Side-chain edits in a minibinder against the toxin RelG

Target, the bacterial toxin RelG: MSCYSVEIASEAAKKIKKFDRETQHLIFSYINRNLRNCPDPRASGKALTGPLRGLWRYRIGDYRLLAEIRDGEMLIIAVDVGHRSQVYSRRK

Starting binder, 85 residues: MSEFEEVNRATPERIVRVIERQLEILLRQGLARERDRSQFVFAAEMGADDLRKGRPVGEDLLRFARDFGISEEEFREALREARAQ

Here is the predicted structure of the unmutated complex.
Amino acid sequence: MSCYSVEIASEAAKKIKKFDRETQHLIFSYINRNLRNCPDPRASGKALTGPLRGLWRYRIGDYRLLAEIRDGEMLIIAVDVGHRSQVYSRRK
Amino acid sequence: MSEFEEVNRATPERIVRVIERQLEILLRQGLARERDRSQFVFAAEMGADDLRKGRPVGEDLLRFARDFGISEEEFREALREARAQ
């Protein structure tokens, strides 16, 4: 069983705390089913390019989760999460 | 009738203790890593918020426990131990 640990970075955690509970449930369930319990964490994601190069994006309803994948540590870091209309605005 | 009714009657503070206690056990057993802590914190905060708002602790929390190898029976036992303290 090859299992990635998923760490929720403090900035992402702060944003999650402001979402309504149903959105929090969607994010929690997605991480557990599709990132931690998935043999290939890239299978459901998309590699980003440009200013966000090096990150992976996951679709969770109308929300997007941005993650860094560190295969050497078997670790996925959820670095940001937000509504699809706002998550790609890294400067603001 | 529902086995989830026992978990759903737990107080928010007890759910947090149960989840944190299970992480410490898994860390000692080598079945979890310290890097897993933020997910356990997320689960505990979500469960506590549900209880504060009068909602049942749902199947998502129990599935999370199963994903780390914690059976419903082990979860109930941890909850009983938390009540005794």

The site spanned the target's strand residues S5 to I8, helical residues from A13 to R33, and the loop residue R36. The binder faced it mainly with its third and fourth helices. All structures here were computed, and each statement about binding is a prediction drawn from a modelled interface. Every round edited the baseline, the best design up to that point, and was compared with it.

Round 1. E45R + D50E ranked far worse. Binder D50 had formed a salt bridge with target R21 and a hydrogen bond with H25, while binder E45 grazed target K17. The variant could not be placed reliably on the target. Arginine beside K17 may have been repelled, and the longer glutamate may have fitted poorly, but the effects were not separable.

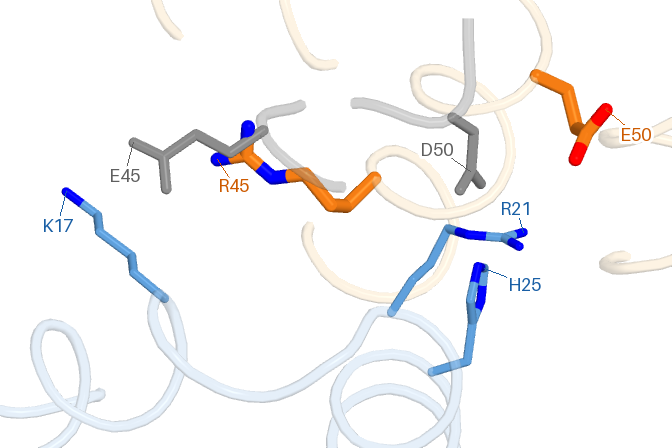
E45R + D50E laid onto the baseline pose near target K17, R21 and H25, with old side chains gray, new ones orange and target residues blue. Here and below, any dashes link polar atoms that lie close in one sampled model; some don't hold up in repeat predictions, and the text doesn't count them.

Round 2. With R35D + F68Y, computed binding went down sharply. Binder R35 had paired with target E7 and E73 and rested against L75, although it also lay near the positive R70. Binder F68 had packed against target R36. No dependable pose emerged. An aspartate facing glutamates was a plausible cause, though the hydroxyl added at position 68 could also have mattered.

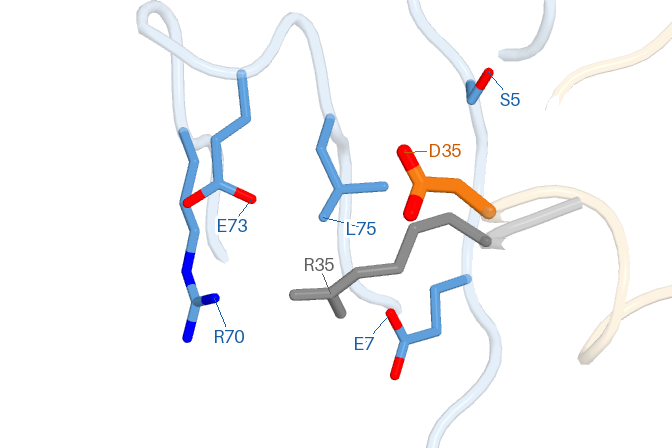
R35D with target S5, E7, R70, E73 and L75.

Round 3. Q39R + E45Y was predicted to be strongly deleterious. Binder Q39 had lain against target V6 and hydrogen-bonded to N32, whereas E45 had only brushed K17. The model found no convincing arrangement for the variant. A long, charged arginine may have been hard to fit where a neutral amide sat, but the tyrosine could not be excluded as a cause.

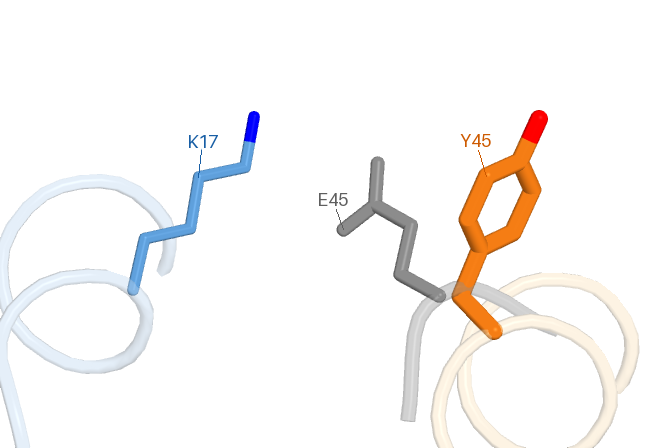
E45Y laid onto the baseline pose beside target K17.

Round 4. Predicted affinity decreased steeply with Q39R + D50A + F68H, and the pose was again uncertain. Besides replacing the amide that bonded to target N32, this set removed the carboxylate serving R21 and H25 and put a smaller, more polar ring beside R36. Q39R was shared with round 3, which made it suspect without isolating it.

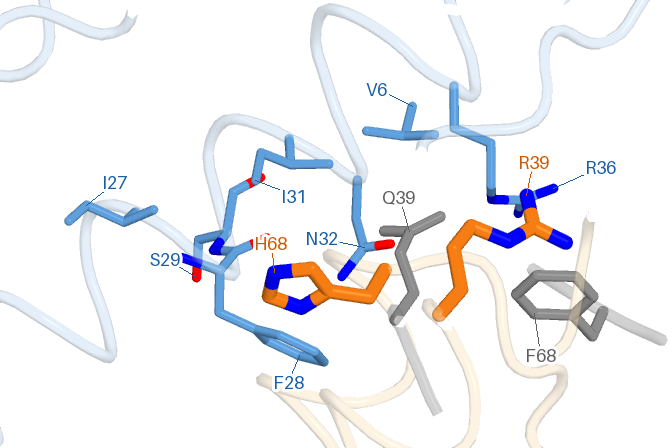
Q39R and F68H laid onto the baseline pose near target V6, F28, N32 and R36.

Round 5. F4E + R35S ranked better. Binder S35 gave up the arginine's salt bridges to target E7 and E73, escaped the nearby R70, and hydrogen-bonded to S5. Binder R33 now packed against S5 instead of hydrogen-bonding to it, while binder Q39 gained packing with target I8, and D60 with H25. A small, neutral side chain may have let the binder settle against the strand. Position 4 made no lasting contact before or after, but its share of the gain was unknown. Both edits entered the baseline.

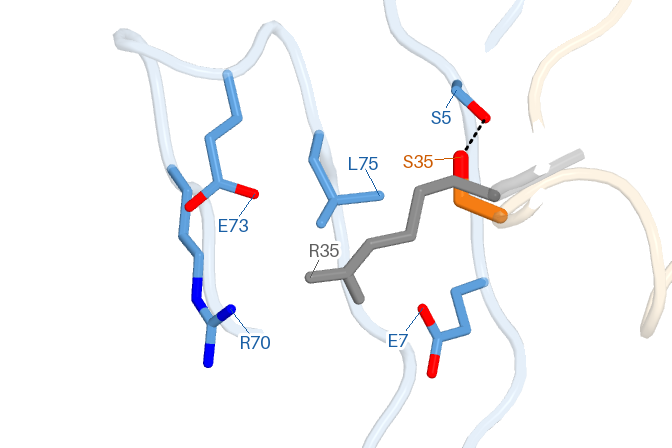
R35S with target S5, E7, R70, E73 and L75.

Round 6. R33T + L61A was predicted to be very harmful. Binder R33 had packed on target S5 and hydrogen-bonded to the backbone of E73 and M74, and binder L61 had covered target H25 and F28. No reliable complex was obtained. Both replacements were much shorter, so either might have fallen short of its partners.

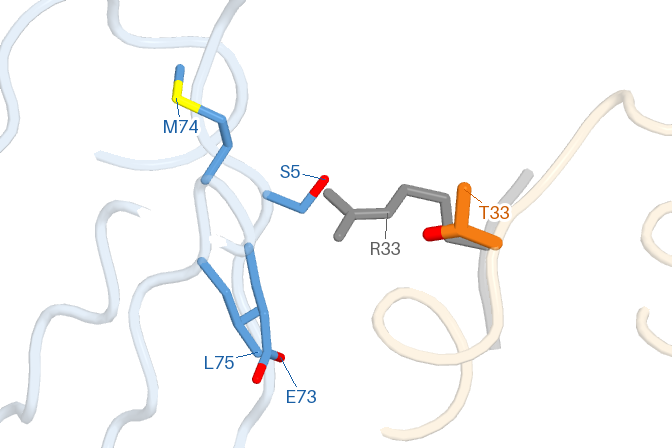
R33T with target S5, E73, M74 and L75.

Round 7. M46F sent computed binding far down. Binder M46 had fitted against target Q24, H25 and F28, and with phenylalanine there the binder had no well-defined placement. This lone edit kept the position hydrophobic, which suggested a problem of shape: a broad, rigid ring cannot bend around neighbours as methionine can.

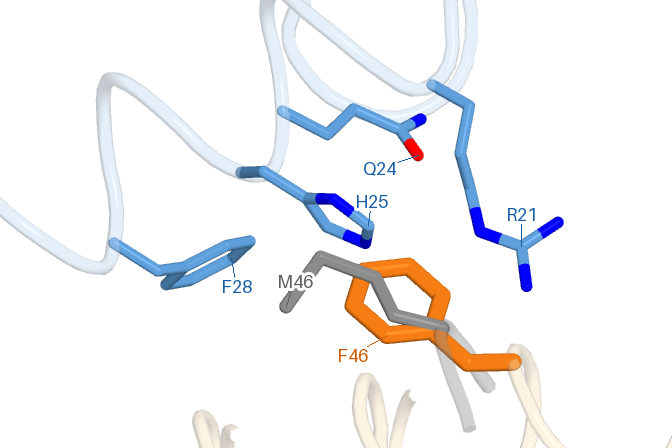
M46F with target R21, Q24, H25 and F28.

Round 8. F42L increased predicted affinity. Binder F42 had touched target I8, I16, Q24 and F28, whereas leucine kept only I16 and F28. The smaller side chain probably sat more comfortably between these hydrophobic residues, so touching more of the target was not in itself an advantage. F42L was carried forward, and the baseline became F4E + R35S + F42L.

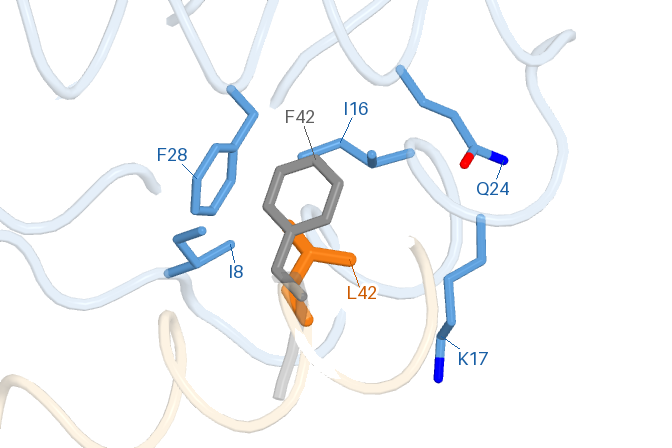
F42L with target I8, I16, K17, Q24 and F28.

Round 9. L42Y + D60Y ranked far below the baseline. Binder Y42 kept target F28, reached A13 and K17 and hydrogen-bonded to Q24, but left I16. Binder Y60 retained packing on target H25 while losing the aspartate's hydrogen bond to it and its contacts with F28 and S29. Binder A43 and M46 also came away from F28. New polar contacts with target R36 did not compensate, and the bulky rings, singly or together, may have spoiled the fit around F28.

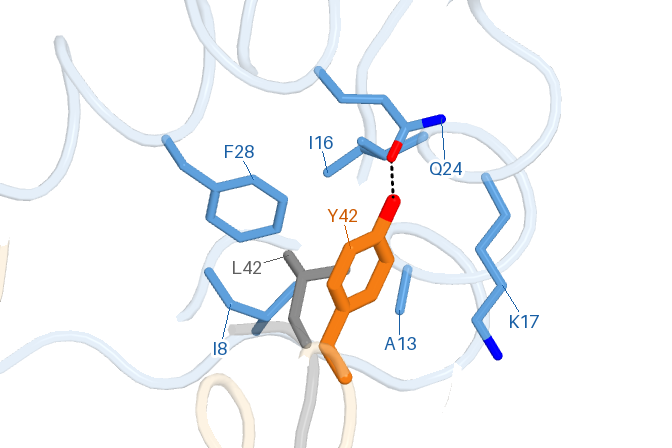
L42Y with target A13, I16, K17, Q24 and F28.

Round 10. For R63Q, the prediction was a large decrease in affinity. Binder R63 had been near the like-charged target R33, so a neutral residue might have seemed preferable. Glutamine instead packed against target H25, and binder M46 and D60 lost their contacts with that histidine, while L42 gained A13 and K17. The rearrangement may have cost more than the charge relief gave, but the contacts did not establish why.

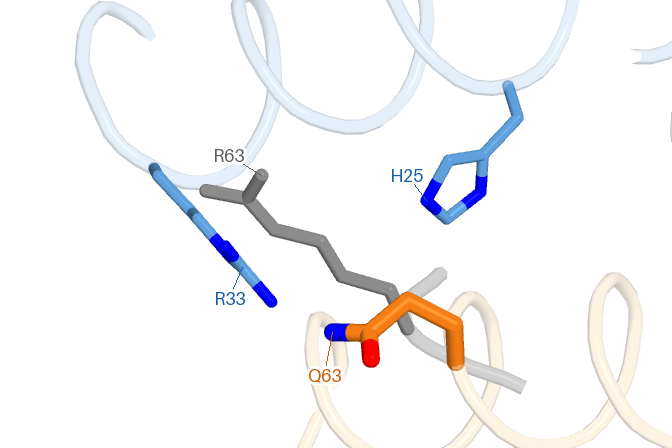
R63Q with target H25 and R33, the baseline binder laid onto the new pose.

Round 11. M46I was predicted to be highly deleterious. Isoleucine kept the methionine's contacts with target Q24 and H25 but no longer met F28, and binder L42 picked up target K17. In this setting the shorter, branched side chain apparently left F28 less well covered.

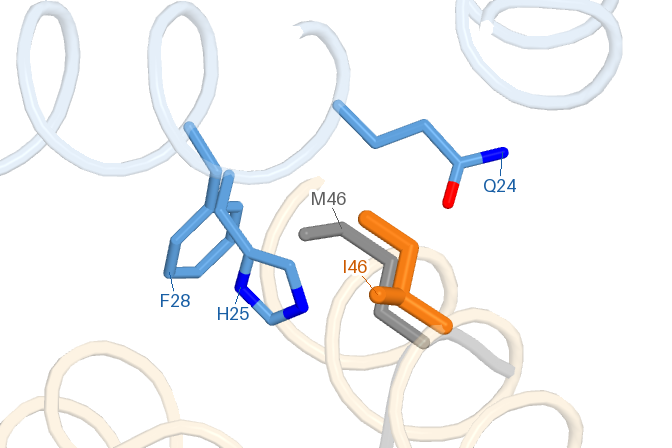
M46I with target Q24, H25 and F28.

Round 12. R63F ranked worse. The ring lay on target H25 and S29 rather than leaving a positive charge near target R33. As in round 10, binder M46 and D60 stopped packing on H25, and here A43 also left F28, although binder L31 and D36 gained polar contacts with target R36. Neither neutral replacement matched arginine, suggesting that the apparent repulsion was a poor guide to its value.

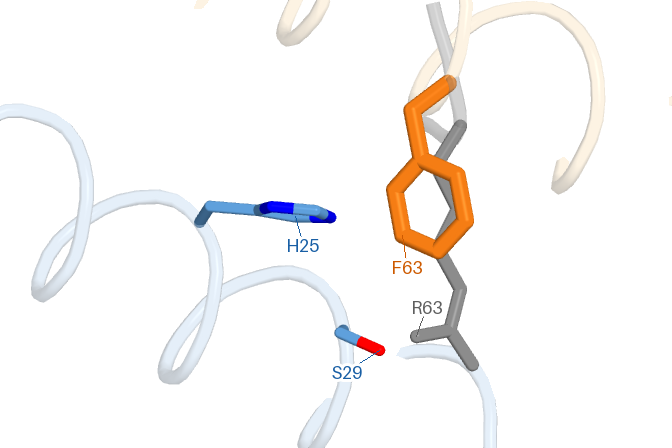
R63F with target H25 and S29, the baseline binder laid onto the new pose.

Round 13. Computed binding fell heavily with D36G + Q39E. Binder D36 had hydrogen-bonded to target S5, and Q39 had packed on I8 while bonding to N32. The variant lacked a trustworthy pose. Glycine removes the side chain and tends to weaken a helix, and glutamate brings charge next to the hydrophobic I8, so either edit could have been responsible.

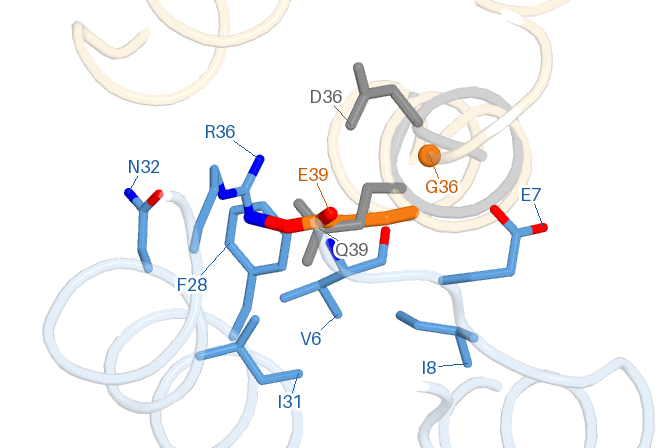
D36G + Q39E with target V6, I8, F28, N32 and R36.

Round 14. L61A + F64E was predicted to be severely harmful, and the model could not settle on a complex. Binder L61 had packed against target H25 and F28, and F64 against F28 and N32. Shrinking one and charging the other presumably stripped hydrophobic cover from F28, and may also have loosened the binder's own fold.

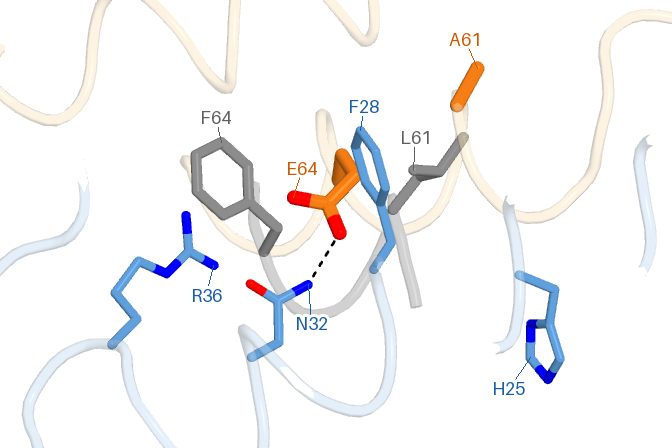
L61A + F64E with target H25, F28, N32 and R36.

Round 15. D60E + L61E ranked much worse. Binder E60 kept target S29 and formed a salt bridge with target R33, but lost the aspartate's hold on H25 and F28. Binder E61 only skimmed that pair, where leucine had packed, and binder D67 stopped packing on target R36. The new salt bridge seemed a poor exchange for close contact with these rings.

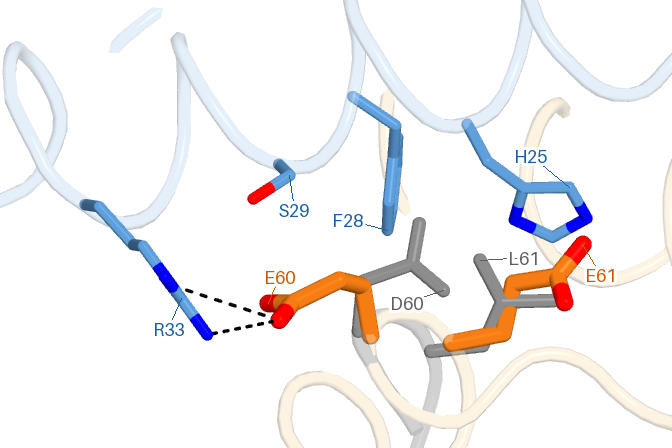
D60E + L61E with target H25, F28, S29 and R33.

Round 16. Q39N + E45K + F64I greatly decreased predicted affinity and left the pose unresolved. The set shortened the amide that reached target I8 and N32, reversed the charge that by now formed a salt bridge with K17, and removed the aromatic ring from F28 and N32. Each change was a plausible liability, and none could be singled out.

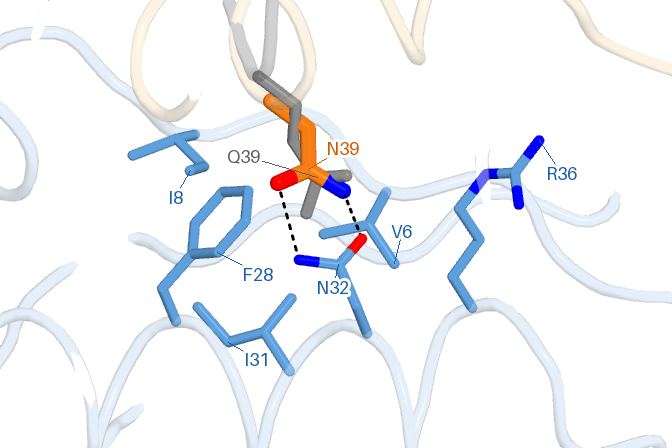
Q39N with target V6, I8, F28, N32 and R36.

Round 17. F64E on its own ranked far worse. The glutamate left target F28 and N32 and formed a salt bridge with R21 as the binder shifted. Binder S38 and Q39 lost their packing on target I8, and M46 lost H25, despite new contacts from L31 and D36. F64E was thus enough for a large predicted loss without L61A, probably because the phenyl ring helped hold the binder in register over F28.

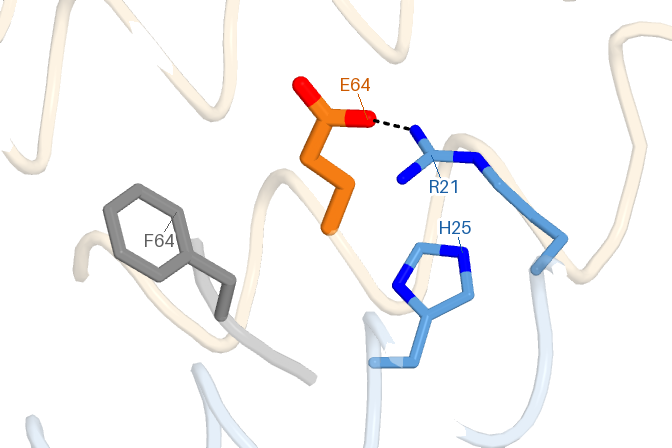
F64E with target R21 and H25, the baseline binder laid onto the new pose.

Round 18. E3L + M46I + R66A was predicted to be beneficial. Binder I46 packed on target K17, Q24 and F28, exchanging the methionine's H25 contact for K17 and keeping the F28 contact that isoleucine had lacked in round 11. Binder L31 and D36 engaged target R36, while A43 left F28 and D60 left H25. Positions 3 and 66 had no persistent contact with the target in either form. Since M46I alone had ranked far worse, one or both evidently altered its setting, in a way the contacts did not explain. All three edits were kept.

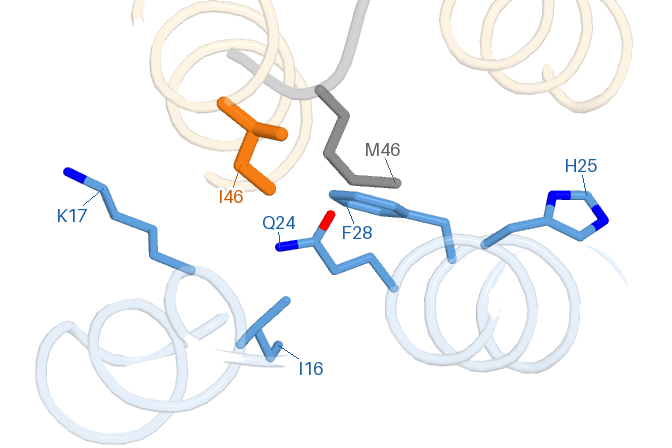
M46I with target I16, K17, Q24, H25 and F28.

The best design overall was that of round 18, which carried E3L + F4E + R35S + F42L + M46I + R66A and ranked far better than the start, with a confidently modelled interface.

Final binder: MSLEEEVNRATPERIVRVIERQLEILLRQGLARESDRSQFVLAAEIGADDLRKGRPVGEDLLRFAADFGISEEEFREALREARAQ

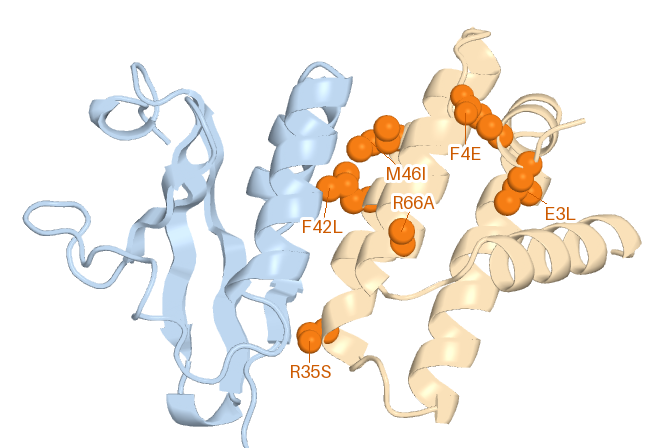
The final complex, with the target pale blue, the binder pale orange and the side chains that differ from the start as orange spheres.

The predictions favored a well-fitted, largely hydrophobic cover for target F28, supplied in the final design by binder L42, I46, F64 and Q39. Position 42 did best with leucine, which also reached target I16, and position 64 with its aromatic ring. Position 46 suited a non-aromatic hydrophobic residue able to reach F28, with isoleucine favored only alongside E3L + R66A. Along the target strand, the preferred design used small polar side chains, binder S35 at target S5 and S38 at I8, with binder R33 reaching the backbone and Q39 spanning target I8 and N32.

Around this centre, the favored arrangement set acids against the target's positive residues: binder E45 with K17, D60 with R21, D67 with R33 and D36 with R36. Binder F68 packed on target N32 and R36, and R63, which finally hydrogen-bonded to target H25, was best left as arginine. The predictions argued against aromatic bulk at binder positions 42 and 46 and against trading packing near F28 for a salt bridge. Changes at binder Q39 and L61 also fared badly, though they were only ever tried together with other edits.